# Editing a minibinder against zinc finger BED domain-containing protein 5

The target is zinc finger BED domain-containing protein 5.

Target sequence: MHQDIPENLKTLPLSDSTVKRRIDEMAVNIEKNLISILQNSSFSMQLDESTLADNNALLMACVHYFDENNTLQEEMLFAIKLITDTRGLSIFNIVKSYFTKNNIPLNNIVACLLMKHHQW

Starting binder: DEDEDEDEDEERRNRLLLMAALLLQIIIKSDIKDDKEIEKAYEKMEKADEKAENFDEFDEGGSKIVAEVLQ

Co-folded model of the target and the binder:
């Protein structure tokens, strides 16, 4: 994180577009770096789902892996808004498609679990 | 706040998420990547979901289906 918004006493809406674009650029770079790690190492994945303010569901995936110092890292891999759908098969296909699109071998996943934080 | 409605919606979302996680376990722990085999497992899981009274009963039924496929 290089930049805070330290001296802008205006509301966020007045500077929103530039701040959002810079945050988006940082998020893309973080995601690309994480994807490269997951392409080349084993990890576990935890899935969670929550309700957004617009009443749509959000599918969240977090991953855990050991870095070069054998330290356990936890990072969010994706958050994808779900189209209204009552089928678990559709959720499965969304996850599989994300991994296929980003060339992450599914066999690199050593465990897939549900997140406890879903209760909030 | 409508806690009862949110609890029912949350349990439904949890069951759908568990179905997806169980299907992923089949791929992760086996070489089954055929969409037809995954759909067959899903159909069995839907039946187990209809029969289950709560999340834990579904988890038990769904986990048995995964174990049978991995045999």
């Amino acid at each position: 994180m290089h930049q805070d918004i330290p001296e802008n006493l205006k509301t966020l809406p007045l500077s929103d577009s530039t701040v959002k674009r810079r945050i988006d650029e940082m998020a893309v770079n973080i995601e690309k770096n994480l994807i490269s790690i997951l392409q080349n190492s084993s990890f576990s994945m935890q899935l969670d789902e929550s309700t957004l303010a617009d009443n749509n569901a959000l599918l969240m995936a977090c991953v855990h892996y050991f870095d070069e110092n054998n330290t356990l890292q936890e990072e969010m891999l994706f958050a994808i808004k779900l189209i209204t759908d009552t089928r678990g098969l559709s959720i499965f296909n969304i996850v599989k498609s994300y991994f296929t699109k980003n060339n992450i071998p599914l066999n690199n996943i050593v465990a897939c679990l549900l997140m406890k934080h879903h209760q909030w | 706040d409508e806690d009862e409605d949110e609890d029912e919606d949350e349990e439904r979302r949890n069951r759908l998420l568990l179905m997806a996680a169980l299907l992923l376990q089949i791929i992760i722990k086996s070489d089954i990547k055929d969409d037809k085999e995954i759909e067959k497992a899903y159909e069995k899981m839907e039946k187990a979901d209809e029969k289950a009274e709560n999340f834990d009963e579904f988890d038990e039924g769904g986990s048995k289906i995964v174990a049978e496929v991995l045999q």

Every structure and effect described here comes from computer prediction rather than measurement.

## The target's 88–96 helix

The first mutant changes the binder's E to Q at position 10 and L to K at position 24. E10 only grazes the target's Q119, while L24 rests against its F92 and V95. Here is the call for the pair: predicted binding is far below that of the parent sequence, meaning the best design so far. No reliable complex emerges. A charge in a greasy patch is the likely problem, though the edits are not separated.

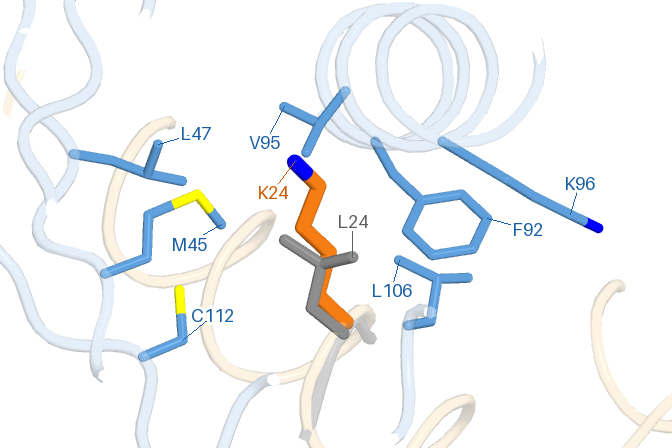
L to K at position 24, overlaid on the parent's pose near target F92 and V95, with the old side chain gray, the new one orange and target residues blue. In every panel, a dashed line is a polar contact in that particular model; the text goes by what most predictions agree on, which may be fewer bonds.

Next comes Y to W at position 42, where the tyrosine on the binder's second helix lies against the target's R87 and L89. Relative to the parent sequence, the edit seems to strongly disfavor complex formation. The binder's placement becomes uncertain. Perhaps the larger double ring does not fit where tyrosine does.

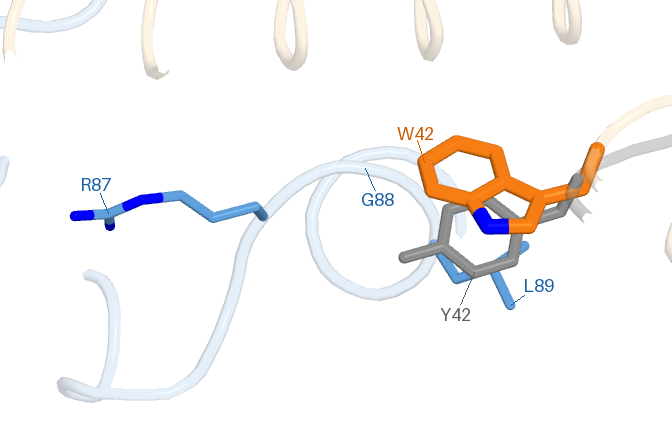
Y to W at position 42, with target R87, G88 and L89.

Another mutant combines A to G at position 20 with Q to D at position 25. A20 nestles against the target's I91 and F92, and Q25 brushes its C112. In this binder, the pair is predicted to reduce binding. G20 makes only faint contact, and D25 has no lasting partner. Losing alanine's methyl group may loosen both the packing and the helix, but either edit could be responsible.

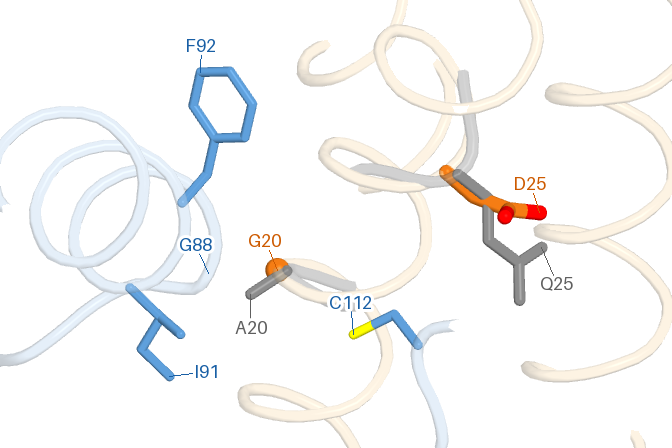
A to G at position 20 and Q to D at position 25, with target G88, I91, F92 and C112.

## The strands and the 109–110 loop

Now L goes to A at position 17 and I to E at position 27. L17 sits on the target's L47, D48 and L114, and I27 on its F92 and L106. This mutant is expected to bind on par with the parent sequence, which stays in place. A17 only skims the target, while E27 keeps the old contacts and adds a salt bridge to target K96. A gain may be offsetting a loss.

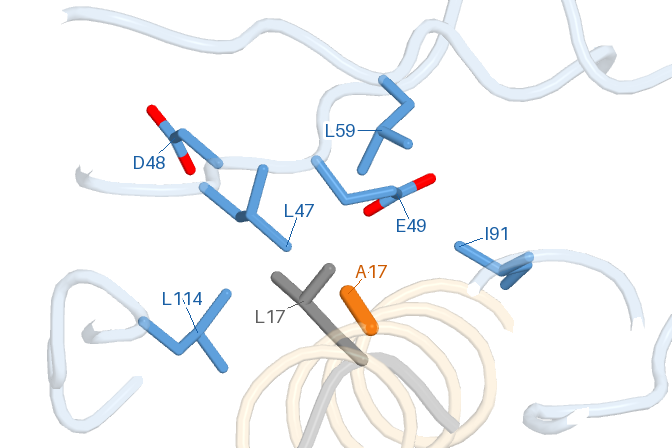
L to A at position 17, with target L47, D48, I91 and L114.

The next edit is I to E at position 28, whose isoleucine leans on the target's I109. The call: predicted binding is sharply down. There is no dependable bound arrangement. A carboxylate is costly to strip of water, and this nonpolar neighbor probably offers nothing in return.

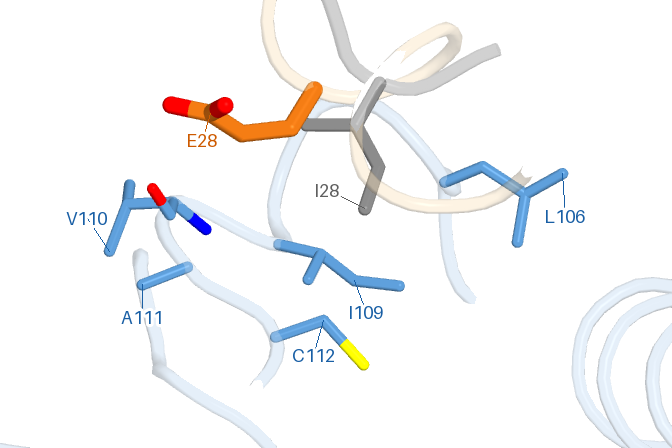
I to E at position 28, with target I109, V110 and A111.

Then comes L to Q at position 17, replacing the leucine against target L47, D48 and L114. Compared with the parent sequence, this appears to weigh heavily against complex formation. The binder finds no convincing placement. Glutamine is close to leucine in size, but its amide may lack hydrogen-bond partners between the target's leucines.

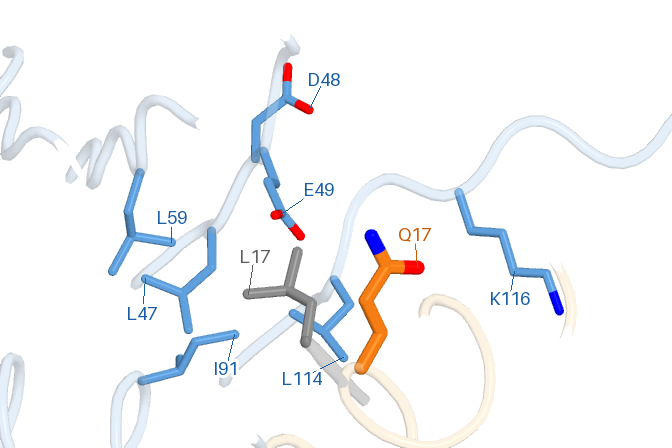
L to Q at position 17, with target L47, D48, L59 and L114.

Another mutant takes L to H at position 17, at the same contact with target L47, D48 and L114. In this binder, histidine is expected to reduce binding greatly. Again the complex is uncertain. A rigid, polar ring presumably suits this mostly oily site poorly.

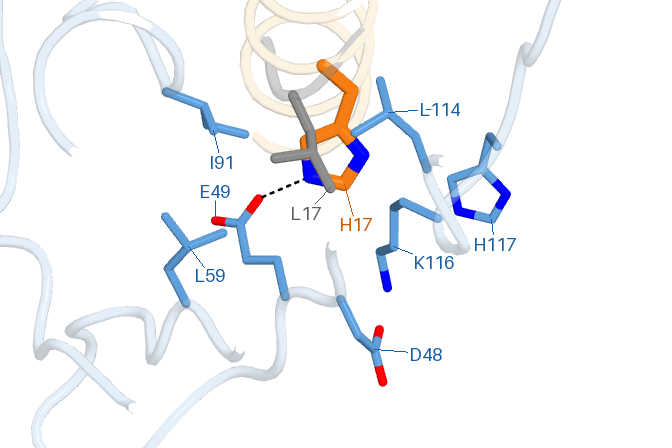
L to H at position 17, with target D48, L59, I91 and L114.

Next is L to M at position 17, once more over target L47, D48 and L114. The methionine mutant is predicted to bind more weakly than the parent sequence. M17 keeps those contacts and also reaches target E49, L59 and I91, while the binder's Y42 loses target R87. Staying nonpolar seems to preserve the complex, but a long, flexible chain may fit less snugly despite touching more.

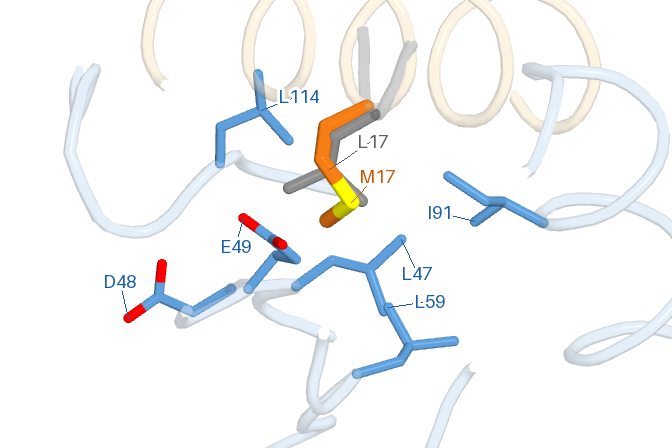
L to M at position 17, with target L47, E49, L59, I91 and L114.

## Along the binder's first helix and its neighbor

The following mutant has L to N at position 24, where leucine meets the target's F92 and V95. Here the forecast is that binding is far down. No trustworthy complex forms in the prediction. Asparagine is neutral, so this patch seems to reject polar side chains even without a charge.

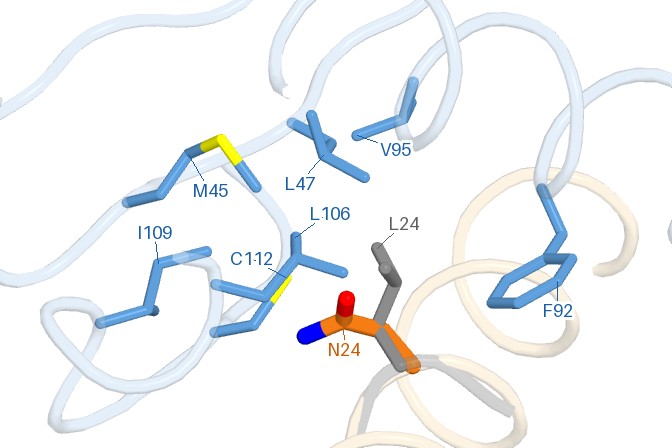
L to N at position 24, overlaid on the parent's pose near target M45, F92 and V95.

Two edits follow: L to R at position 16 and I to H at position 28. L16 lies along the target's T86, R87 and G88, and I28 touches its I109. Relative to the parent sequence, they seem to disfavor complex formation. R16 forms a salt bridge with target E49 and a hydrogen bond to the T86 backbone, while H28 hydrogen-bonds to the backbone of target N107 and I109. However, the binder's L17 loses target L47, and its L23 loses target L89. The new polar bonds may not repay that lost packing.

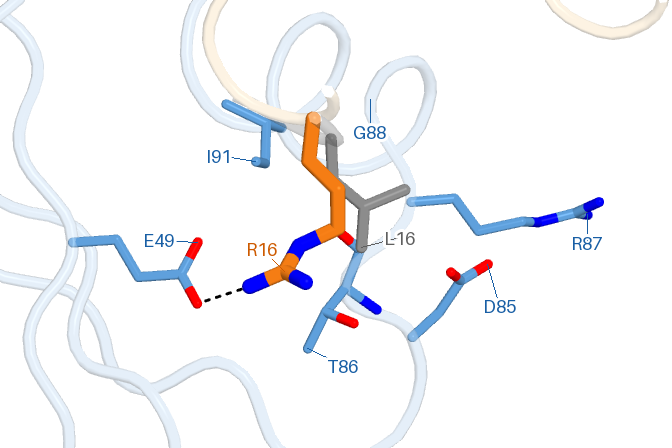
L to R at position 16, with target E49, T86 and R87.

Next is L to V at position 23, where leucine covers the target's L89 and F92. In this binder, valine is predicted to cut binding severely. The binder has no well-defined position on the target. Valine is still greasy, but it is shorter and less comfortable in a helix, so reach and shape probably matter here.

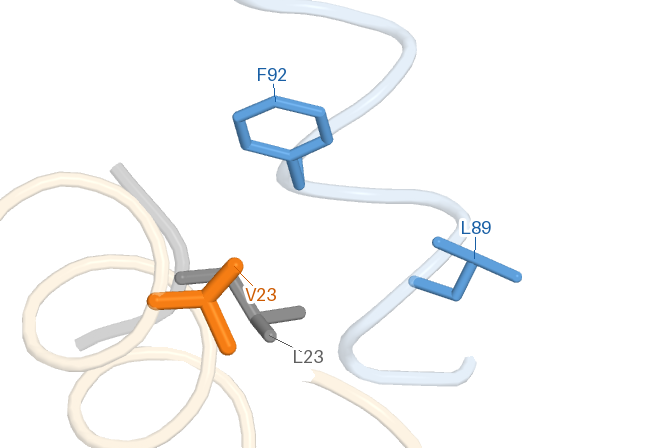
L to V at position 23, with target L89 and F92.

Then I goes to L at position 26, a residue with no persistent target contact. This mutant is expected to bind about as well as the parent sequence, and it is not kept. L26 likewise stays clear of the target, which probably explains the tolerance. A hydrogen bond appears between the binder's D31 and target N107, without evident benefit.

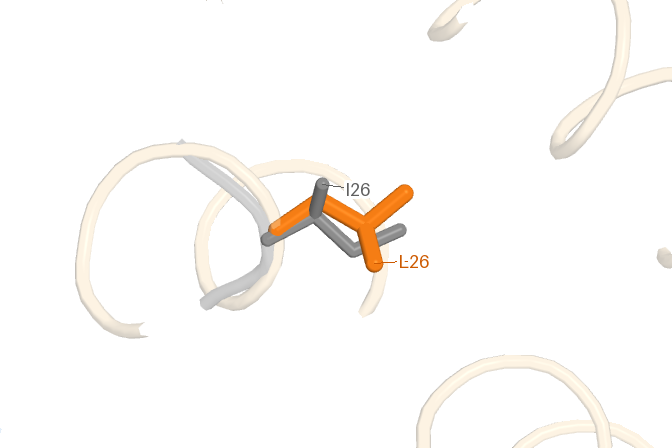
I to L at position 26, with no target residue near enough to draw.

Another pairing is L to I at position 18 and Y to E at position 42. L18 touches the target's L114, and Y42 its R87 and L89. The call for this pair: predicted binding is steeply down. No credible complex results. Glutamate might pair with R87, but it gives up the ring against L89. That is a plausible cause, though I18 could contribute too.

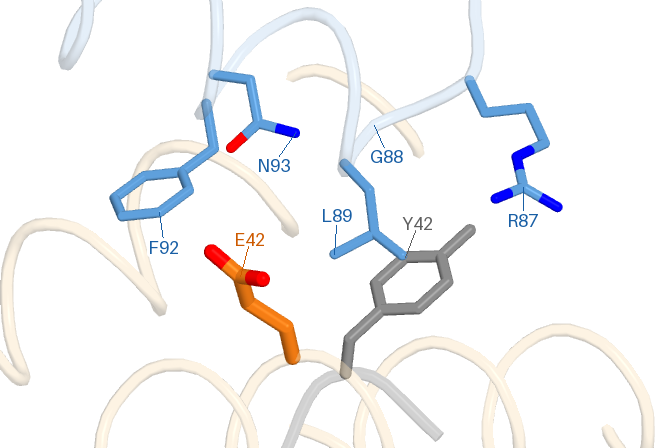
Y to E at position 42, with target R87, L89 and F92.

## From the target's R87 loop to C112

Now comes L to I at position 16, where leucine runs along target T86, R87 and G88. Relative to the parent sequence, isoleucine seems to favor complex formation, and this mutant becomes the new parent. I16 rests on R87 alone, and the binder's R13 loses its hydrogen bond to target T51. The contacts do not explain the gain.

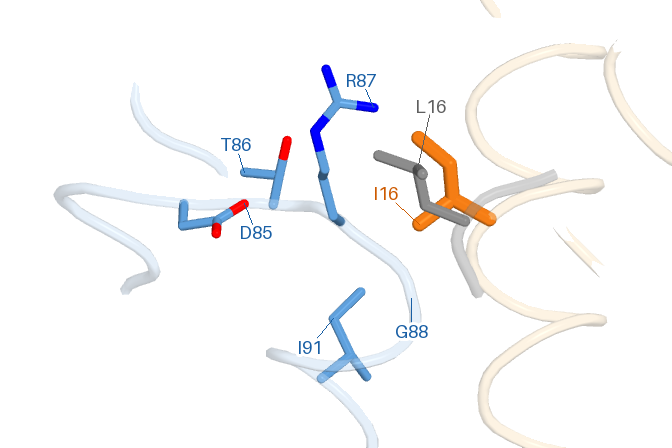
L to I at position 16, with target T86, R87 and G88.

On that background, L goes to P at position 24 and I to A at position 27. L24 contacts the target's F92 and V95, and I27 now contacts its F92 and K96. In this binder, the pair is expected to weaken binding drastically. The complex can no longer be placed reliably. Proline likely disrupts the helix, and alanine offers F92 less cover, though their shares are unknown.

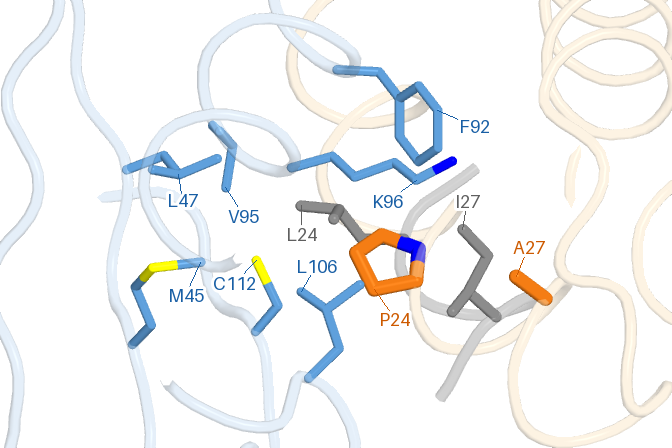
L to P at position 24 and I to A at position 27, overlaid on the parent's pose near target F92, V95 and K96.

The next mutant carries A to V at position 21 and L to F at position 24. A21 only brushes the target's C112 and L114, while L24 sits on its F92 and V95. This mutant is predicted to bind more strongly than the parent sequence, and it takes over as parent. The binder shifts, with V21 meeting target L47, C112, L113 and L114, and F24 adding M45, K96 and C112 to the old contacts. The binder's Q25 gains a hydrogen bond to the target's C112 backbone, and its I28 reaches target V110 and A111. The larger nonpolar side chains probably fill spare room, but neither can be credited alone.

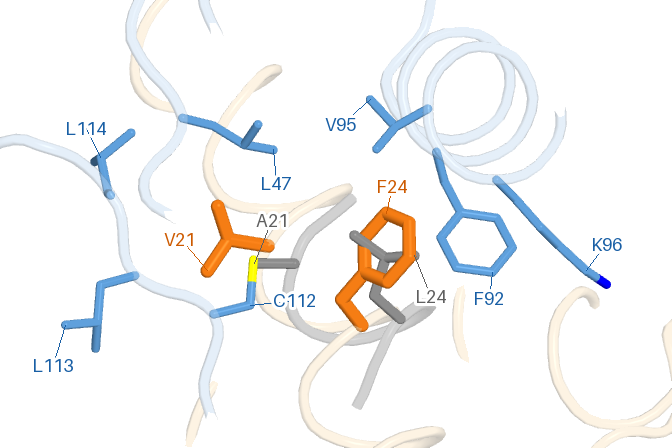
A to V at position 21 and L to F at position 24, with target L47, F92, V95, C112 and L114.

## Near the target's E49 and G88

Next are R to H at position 13 and N to F at position 14. R13 lies against the target's E49 and hydrogen-bonds to its N55 backbone, while N14 grazes its L114. Here is the call: predicted binding is flat, so the parent sequence stands. H13 hydrogen-bonds to E49, and F14 touches target E49, L114 and W120. These contacts may be too peripheral to help, or may just offset the lost N55 bond.

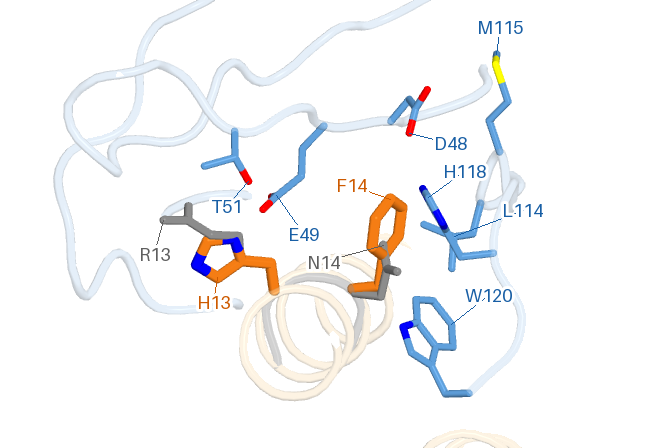
R to H at position 13 and N to F at position 14, with target E49, L114 and W120.

Then M goes to A at position 19, where methionine makes only glancing contact with the target's G88. Relative to the parent sequence, this seems to leave complex formation unaffected, and the edit is not adopted. A19 grazes G88 too, suggesting that the long side chain adds little.

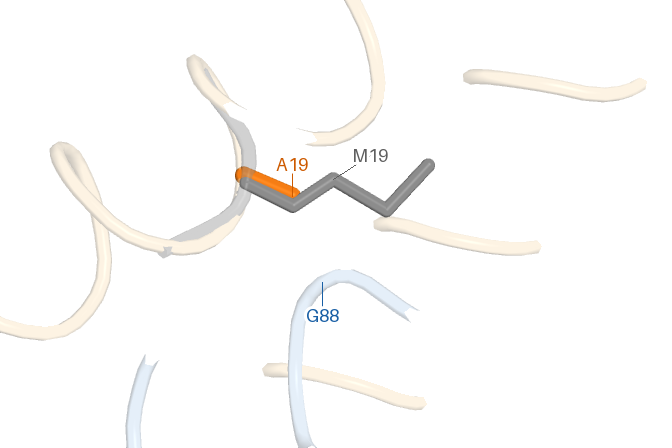
M to A at position 19, with target G88.

A further mutant combines I to L at position 16 with L to M at position 17. I16 rests on the target's R87, and L17 on its L47, D48, I91 and L114. In this binder, the pair is predicted to reduce binding. L16 moves to target G88, M17 additionally reaches target E49 and L59, and the binder's L23 loses target L89. The result agrees with the earlier single edits, which favored I16 and L17.

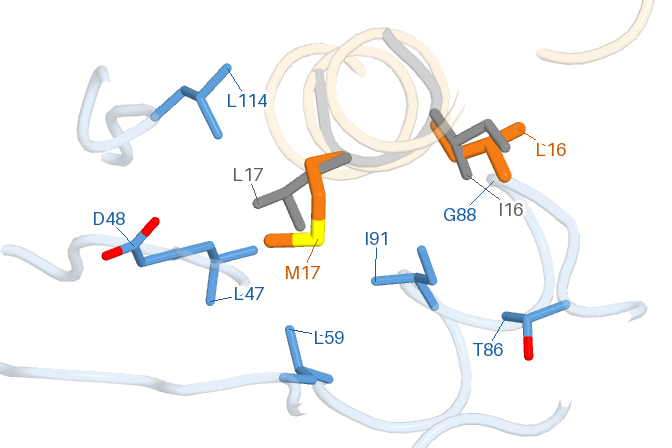
I to L at position 16 and L to M at position 17, with target L47, L59, G88, I91 and L114.

## What this target wants

The best design overall carries L to I at position 16, A to V at position 21 and L to F at position 24. It is predicted to bind far better than the starting binder, with a confidently modelled interface.

Final binder: DEDEDEDEDEERRNRILLMAVLLFQIIIKSDIKDDKEIEKAYEKMEKADEKAENFDEFDEGGSKIVAEVLQ

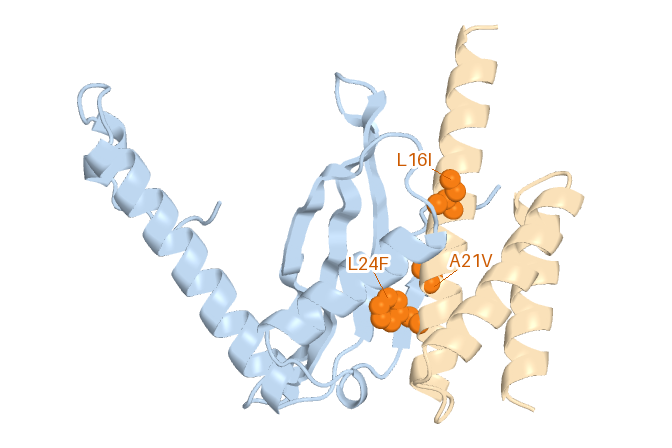
The final complex, with the target pale blue, the binder pale orange and the side chains that differ from the start as orange spheres.

The predictions favor a closely fitted nonpolar face on the binder's first helix. Its L17 and V21 lie over the target's L47 and L114, while its A20, L23 and F24 gather around target F92. Extra bulk pays at positions 21 and 24, at least together. Isoleucine is preferred at position 16 against target R87, and at position 28 against target I109. On the binder's second helix, tyrosine suits position 42 beside target L89, and D35 and E46 form salt bridges to target K96 and R87, although neither was edited.

The predictions argue against polar side chains at binder positions 17 and 24, methionine at 17, valine at 23, glutamate at 28 and tryptophan at 42. Glycine at 20, proline at 24 and glutamate at 42 are also suspect, though each came with another edit. Positions 19 and 26 look tolerant, as do 13 and 14 when changed together. Throughout, well-shaped nonpolar packing appears to matter more than simply adding contacts.